Target, a thiamine-binding protein domain-containing protein from the Asgard group: MDNDISPKMKVIAELTYSVIGPESTSVSKYIKKAVKVIDSFSEIKTLHHPMGTIIEADDIDTIFKVVKKGHEALFDEGIQRVMTRLTIDDRRDKTRKMEDKVSALK

Starting nanobody: QVQLQESGGGLVQAGGSLRLSCAASGSISDIVYAGWYRQAPGKEREFVAAIFRSGRTYYADSVKGRFTISRDNAKNTVYLQMNSLKPEDTAVYYCAVVIYSDVGKLYWGQGTQVTVSS

Co-folded model of the target and the binder:
């Protein structure tokens, strides 16, 4: 029986969407739509930067849900091909369980 | 509270090199994203380079092949090696980071001046 109350580690994702095939002059329009969809999720934290989006979520299922919705949004404008690059870092090896339980902050 | 301090800026002749450093201190966990941005007088701040915790890097087209971003996780320090500098690289360079468990916040340094004379 696991009675460990360690803080739940957040999942970090690095996300990039690439729209393939259309003229380059319209690419930013499609990316803005995906950004809007991602930002509609209140359960995540995001940072959008010129090369993609960083997402922080409570669990991996949330990452996949958000990324799928953003990916689908790109197809709403007649796009025929989207490449999605997603790197997920689900780190559980640096939790200092005793220190986390004590919650003694320096 | 995370504090960032850039260093390594200065005056250099065209064709020369500089290495910028960005040291992170304070209540810091893992850096999940680090980036360098720059702002020339009268212009908007623009992206230069970024590095993720995974090691993946990105560069603005104007600096590809000349600039290299890297990081030293043990020192919580991010570097920008700038080679083959041009007068148009003259700007204040800012580092920015995102830390674990606080992804919605982008922390900024104070900036360091880089001046490239022709």
């Amino acid at each position: 029986m696991d009675n460990d109350i360690s803080p739940k580690m957040k999942v970090i994702a690095e996300l990039t969407y690439s729209v393939i095939g259309p003229e380059s002059t319209s690419v930013s329009k499609y990316i803005k739509k995906a950004v809007k969809v991602i930002d509609s999720f209140s359960e995540i934290k995001t940072l959008h930067h010129p090369m993609g989006t960083i997402i922080e979520a409570d669990d991996i299922d949330t990452i996949f849900k958000v990324v799928k919705k953003g990916h689908e949004a790109l197809f709403d404008e007649g796009i025929q091909r989207v490449m999605t690059r997603l790197t997920i870092d689900d780190r559980r090896d640096k939790t200092r369980k005793m220190e986390d339980k004590v919650s003694a902050l320096k | 509270q995370v504090q960032l301090q850039e260093s390594g800026g200065g005056l250099v002749q065209a064709g020369g090199s500089l290495r910028l450093s960005c040291a992170a201190s304070g209540s810091i966990s893992d850096i999940v994203y680090a980036g360098w941005y720059r702002q020339a007088p009268g212009k908007e701040r623009e992206f230069v380079a970024a590095i993720f915790r995974s090691g993946r890097t990105y560069y603005a087209d104007s600096v590809k092949g000349r600039f290299t971003i890297s990081r030293d996780n043990a020192k919580n320090t991010v570097y920008l090696q700038m080679n083959s500098l041009k007068p148009e690289d003259t700007a204040v360079y800012y580092c920015a980071v995102v830390i674990y468990s606080d992804v919605g916040k982008l922390y900024w340094g104070q900036g360091t001046q880089v001046t490239v004379s022709s």

The site spans several target strands and nearby loops. It mixes nonpolar side chains (I12, L47, M51, I54) with H49, acids (E14, E56, D89) and bases (K45, R85, R91), and all three of the binder's CDR loops reach it.

All structures and outcomes here come from computation, not measurement, and real binding may differ. Numbering is sequential along each chain, and residues below are the binder's unless marked as the target's.

## Positions 100 and 104

What follows from Y to H at position 100 with G to L at position 104?

Prediction: The mutant ranks lower than the start, which remains the working design. In CDR3, Y100 lies against target M9, K10 and I12 and hydrogen bonds to that lysine's backbone, while G104 only grazes target K45 and T46. The mutant has no reliable pose, so a smaller ring and a crowding leucine are both just possible causes.

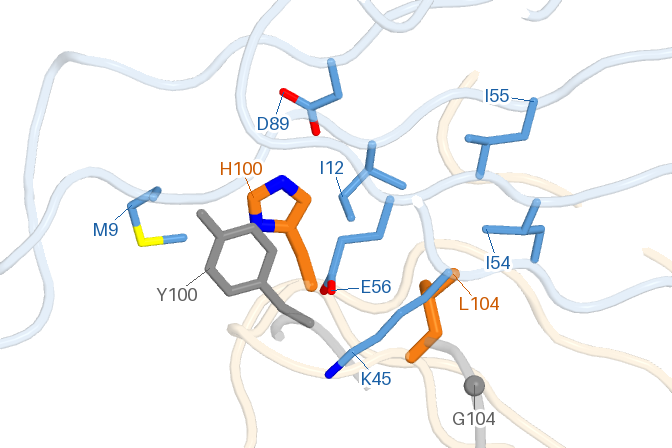
Y to H at position 100 and G to L at position 104 near target I12, K45 and E56, with old side chains gray, new ones orange and target residues blue. Each close-up shows one of several predicted models, with close polar atoms joined by dashes; a bond that most other predictions lack is treated as absent in the text.

## Positions 33 and 103

How does Y to R at position 33 fare with V to N at position 103?

Prediction: Predicted affinity falls sharply. Y33 in CDR1 rests on target H49 and I54, and V103 in CDR3 sits among target K45, T46, I54 and E56. The mutant's placement is uncertain, but more polar side chains probably suit one or both packing roles poorly.

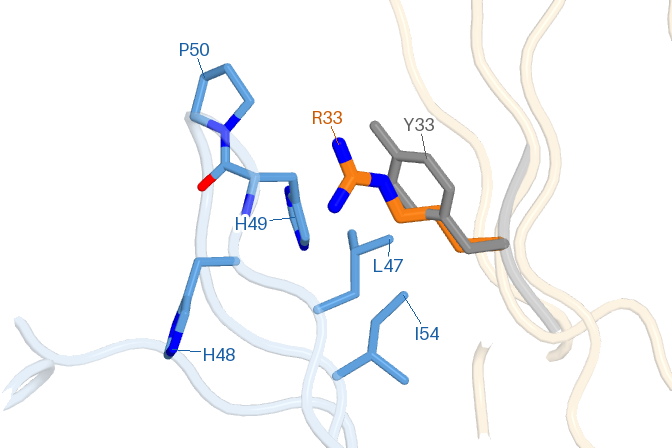
Y to R at position 33, overlaid on the earlier pose, near target L47, H49 and I54.

## Position 33

What about Y to V at position 33 alone?

Prediction: The mutant comes out behind, without a dependable bound structure. Valine is nonpolar but short, and likely cannot replace the ring's broad contact with target H49 and I54.

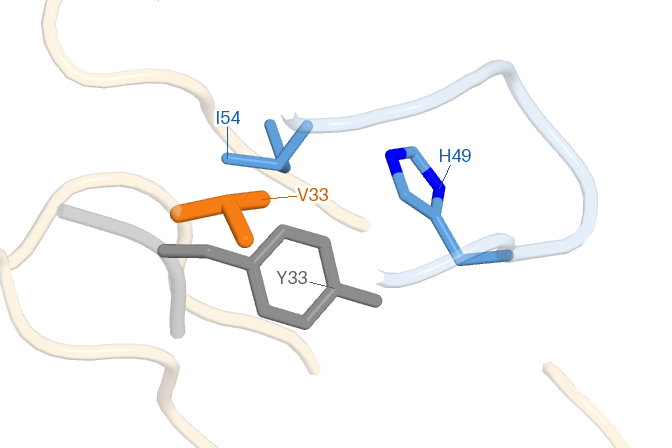
Y to V at position 33 beside target H49 and I54.

## Position 54

What does S to N at position 54 do?

Prediction: It is predicted to be harmful. S54 in CDR2 hydrogen bonds to target E14. Asparagine can also donate such a bond, but its longer side chain may fit badly, though the mutant's pose is too uncertain to tell.

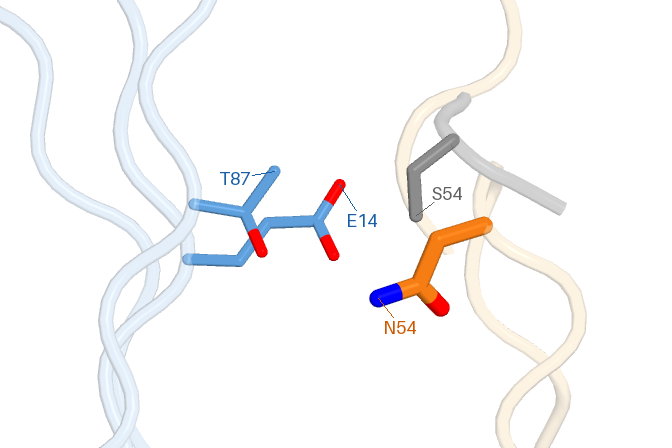
S to N at position 54 beside target E14 and T87.

## Positions 100 and 103

What if Y to F at position 100 accompanies V to T at position 103?

Prediction: The mutant ranks far lower and cannot be placed reliably. One substitution removes the hydroxyl that presumably bonds to the backbone of target K10, and the other adds a hydroxyl where valine meets target I54. Shapes change little, which suggests that polarity matters at one or both positions.

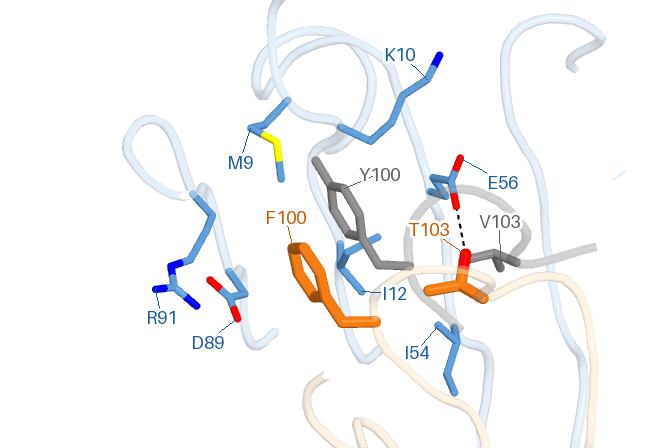
V to T at position 103 and Y to F at position 100 near target K10, I12, I54 and E56.

## Position 99

Does I to T at position 99 make a difference?

Prediction: Predicted affinity falls, and no trustworthy pose emerges. I99 in CDR3 hardly reaches target E56, so its contacts do not explain the result.

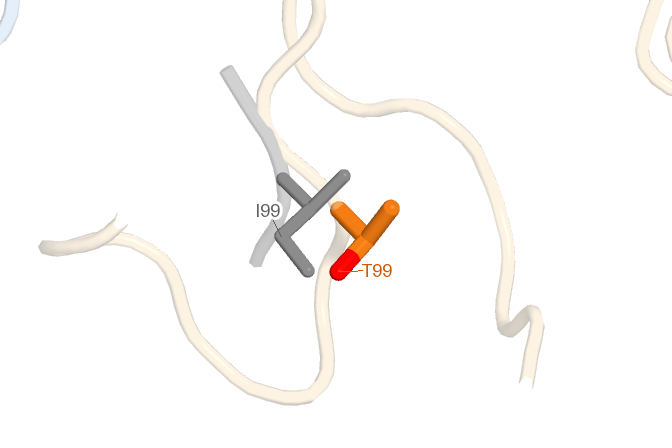
I to T at position 99, with no target residue close enough to draw.

## Positions 32 and 33

How do V to I at position 32 and Y to F at position 33 perform?

Prediction: The pair comes out behind. In CDR1, V32 touches target I12, while Y33 meets target H49 and I54. Added bulk or the missing hydroxyl could be responsible, and the new contacts are uncertain.

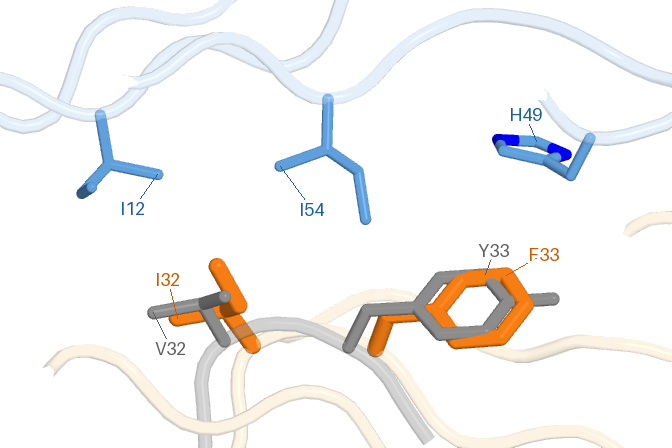
Y to F at position 33 and V to I at position 32 near target I12, H49 and I54.

## Positions 53 and 58

What comes of R to Y at position 53 with Y to L at position 58?

Prediction: This mutant ranks lower. The CDR2 substitutions remove R53's salt bridge to target D89 and the Y58 ring that leans on target M51. Without a credible pose, it is unclear what replaces either contact.

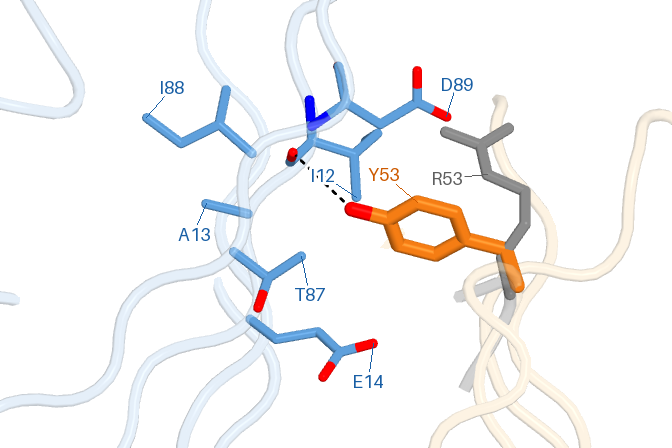
R to Y at position 53 near target I12, E14 and D89.

## Positions 54 and 103

And S to G at position 54 with V to N at position 103?

Prediction: The combination is predicted to be harmful, and its placement is unresolved. Glycine has no hydroxyl to offer target E14, and asparagine puts an amide where valine lies against target I54. Either could cost affinity in the model.

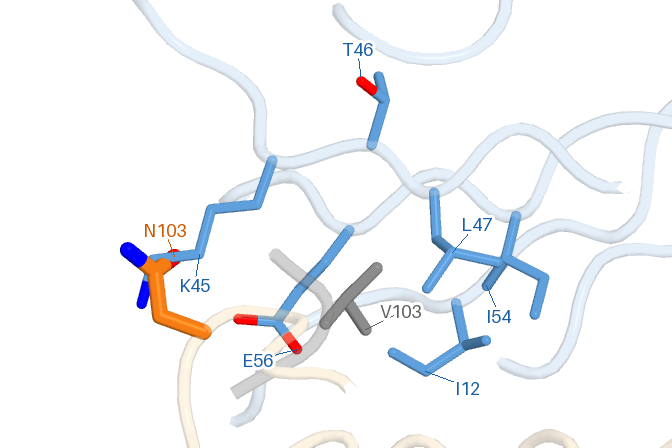
V to N at position 103, overlaid on the earlier pose, near target K45, T46, I54 and E56.

## Position 101

What does S to G at position 101 do?

Prediction: Predicted affinity rises, and this mutant becomes the working design. G101 keeps serine's backbone hydrogen bond to target E56, while neighboring D102 loses its own. The contacts do not explain the gain, though glycine may let CDR3 bend with less strain.

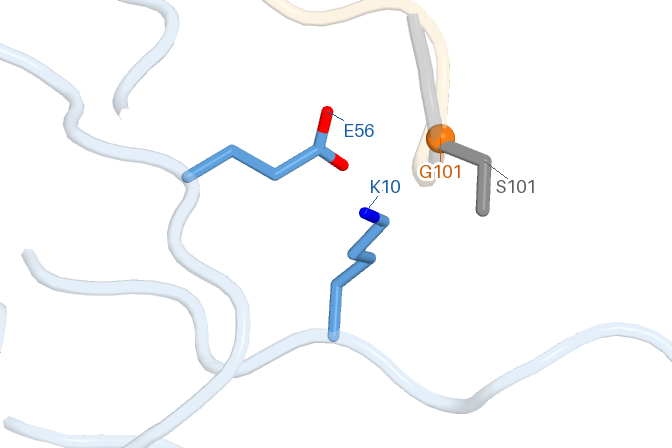
S to G at position 101 near target K10 and E56.

## Position 100

How does Y to R at position 100 fare?

Prediction: The modelled interface deteriorates. Arginine keeps the bond to target K10's backbone and the contact with target I12, and adds a salt bridge to target D89. However, packing against target M9 and K10 is lost, and D30 now lies near the like charge of target D89. These costs seem to outweigh the new bridge.

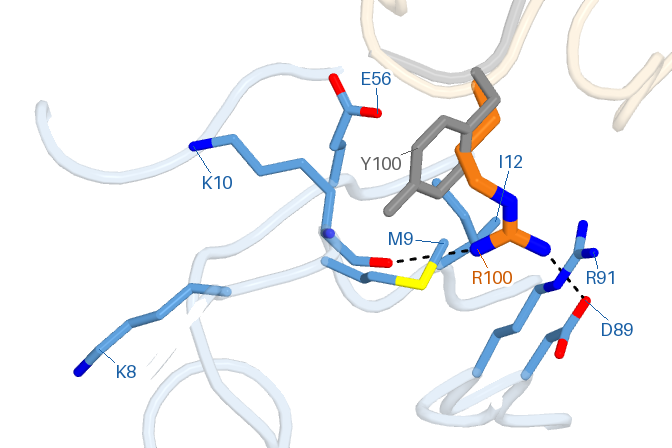
Y to R at position 100 near target M9, K10, I12 and D89.

## Positions 52 and 102

What if F to L at position 52 joins D to N at position 102?

Prediction: The mutant comes out ahead, and both substitutions are kept. L52 still meets target E14 and I54 but leaves target H49, and N102 makes a backbone hydrogen bond to target E56. The backbones of R53 and S54 now bond to target E14, and Y33 reaches target L47, although F47 loses target M51. Leucine may let CDR2 settle closer, and asparagine removes a negative charge near an acid, but their contributions cannot be separated.

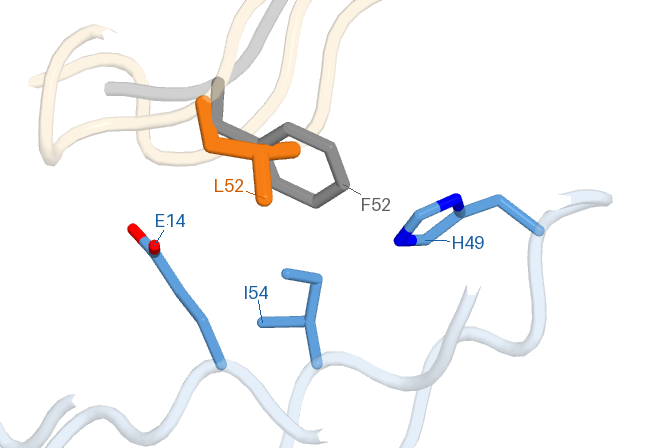
F to L at position 52 beside target E14, H49 and I54.

## Positions 52 and 54

What follows from L to G at position 52 with S to T at position 54?

Prediction: Predicted affinity falls. T54 retains the bonds to target E14 and adds contact with target T87, but G52 gives up leucine's packing against target E14 and I54. The backbone bonds from R53 and N102 also disappear. New hydrogen bonds from R56 and Y58 apparently do not compensate.

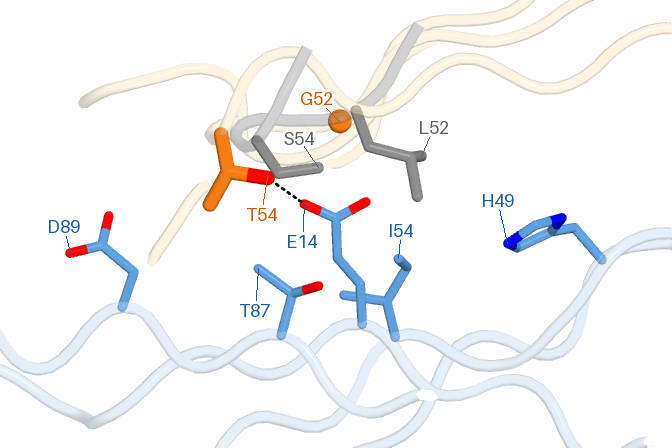
S to T at position 54 and L to G at position 52 near target E14, I54 and T87.

## Position 56

What about R to W at position 56?

Prediction: The mutant ranks lower. R56 in CDR2 lies against target R85 despite their shared charge, whereas tryptophan only brushes target E14, R85 and T87. The packing may be worth more than relief from repulsion.

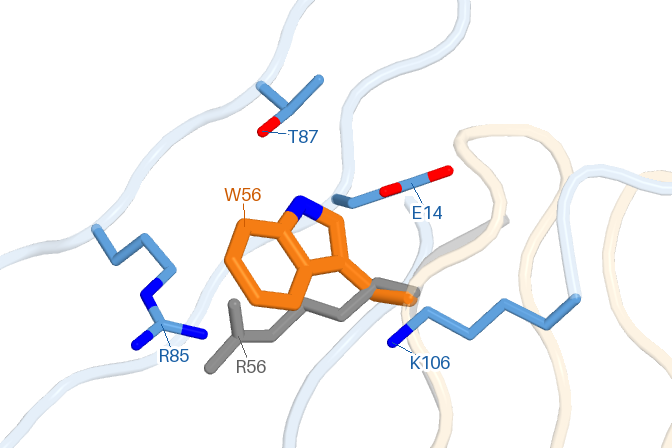
R to W at position 56, with the old binder overlaid on the new pose, near target E14, R85 and T87.

## Positions 53 and 58 again

How does R to Y at position 53 perform with Y to G at position 58?

Prediction: The modelled interface improves, and both substitutions enter the working design. Y53 gives up the salt bridge but lies against target I12 and D89, and takes a positive charge away from target R91. G58 vacates the space by target H49 and M51, which L52 now contacts instead of target I54. R56 also gains a hydrogen bond to target T16. Y53 came out behind when paired with L58 in the starting design, so its value may depend on its neighbors.

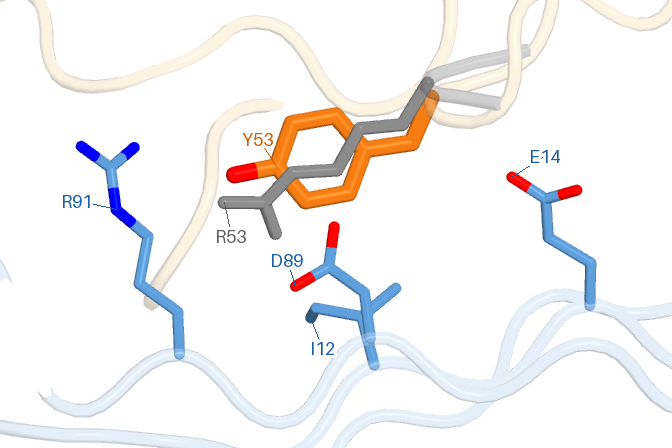
R to Y at position 53 near target I12, E14, D89 and R91.

## Positions 33 and 52

What comes of Y to W at position 33 with L to I at position 52?

Prediction: The pair is predicted to be harmful. Both residues keep their packing partners, but the backbones of Y53 and S54 stop bonding to target E14, and R56 releases target T16. Y53 does gain a different bond, to target E14's backbone. The larger ring or altered branching may nudge CDR2 out of position.

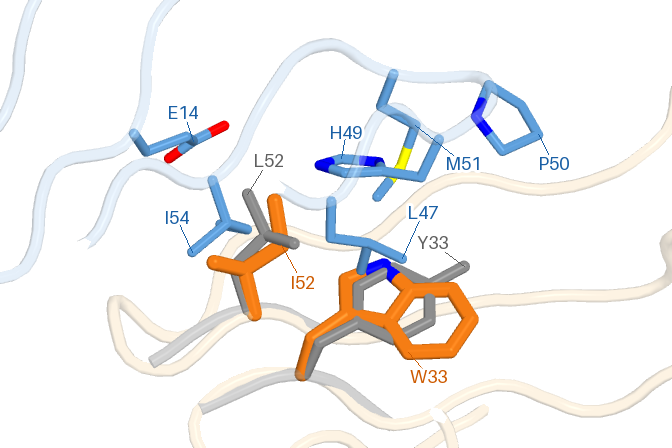
L to I at position 52 and Y to W at position 33 near target E14, L47, H49 and M51.

## Position 33 again

What does Y to D at position 33 do?

Prediction: Predicted affinity falls steeply. Aspartate hydrogen bonds to target H49 and still touches target I54, but loses target L47 and brings a negative charge close to target E14. Repulsion probably compounds the loss of the ring.

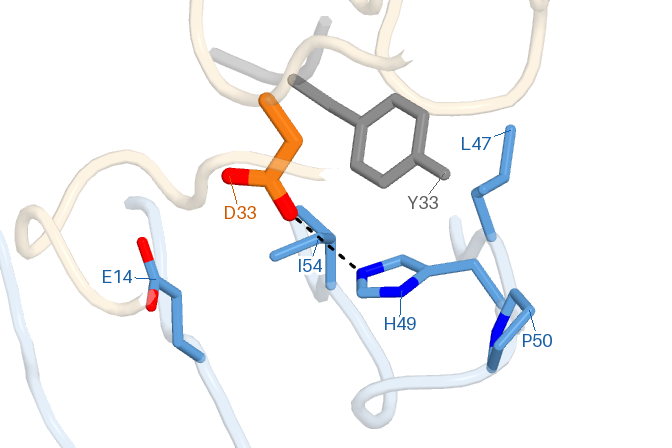
Y to D at position 33 near target E14, L47, H49 and I54.

## Positions 52 and 53

What if L to F at position 52 and Y to R at position 53 bring back the starting residues?

Prediction: The mutant comes out far behind. F52 adds contact with target I54, and R53 regains its salt bridge to target D89. Yet R53 again sits near target R91 and lacks tyrosine's contact with target I12 and backbone bond to target E14, while Y33 loses target L47. This suggests that L52 and Y53 together seat CDR2 better, at least alongside G58.

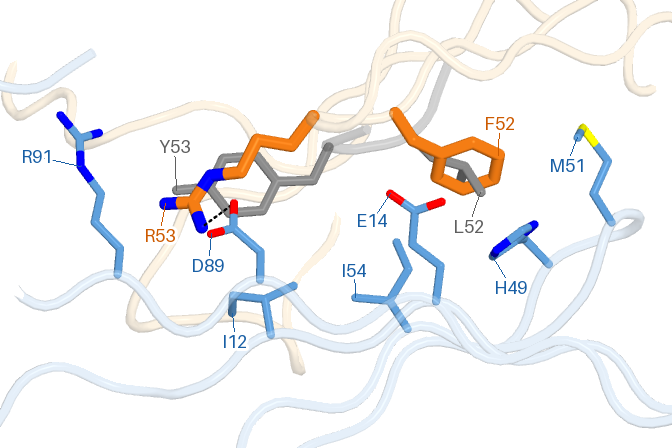
L to F at position 52 and Y to R at position 53 near target I12, E14, D89 and R91.

## The final design

Which design is best overall?

It carries L52, Y53, G58, G101 and N102, ranks far higher than the start, and has a confidently predicted interface.

Final sequence: QVQLQESGGGLVQAGGSLRLSCAASGSISDIVYAGWYRQAPGKEREFVAAILYSGRTGYADSVKGRFTISRDNAKNTVYLQMNSLKPEDTAVYYCAVVIYGNVGKLYWGQGTQVTVSS

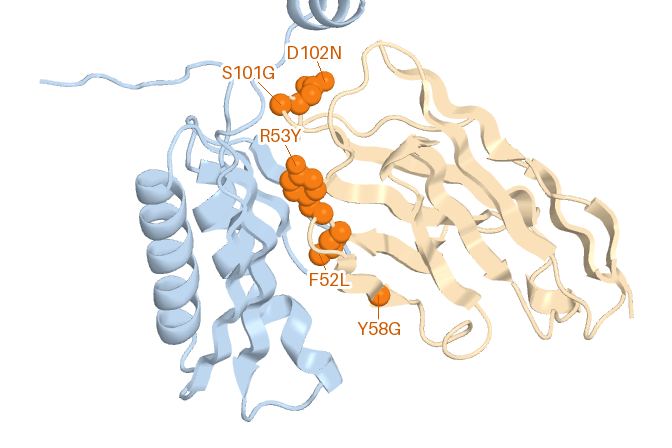
The final complex, with the target pale blue, the binder pale orange and side chains that differ from the start as orange spheres.

## What does this target want from a binder?

The predictions favor aromatic and nonpolar packing around target L47, H49 and I54, supplied by Y33, L52, V98 and V103. Y100 covers target I12 and bonds to target K10's backbone. Every mutant that replaces Y33, Y100 or V103 ranks lower, although V103 never changes alone.

Target E14 and E56 are met by uncharged hydrogen bonds, from the S54 hydroxyl and the backbone at positions 53, 54 and 101 to 103. The favored loops combine a medium nonpolar residue at 52, tyrosine at 53, glycine at 58 and 101, and a neutral amide at 102. D30 adds salt bridges to target R91 and K94, and R56 reaches target T16 and R85.

The predictions argue against small or charged residues at 33, tryptophan at 56, threonine at 99 and probably polar residues at 103. They also discourage trading the final design's tyrosines at 53 or 100 for arginine, even though each arginine can form a salt bridge with target D89.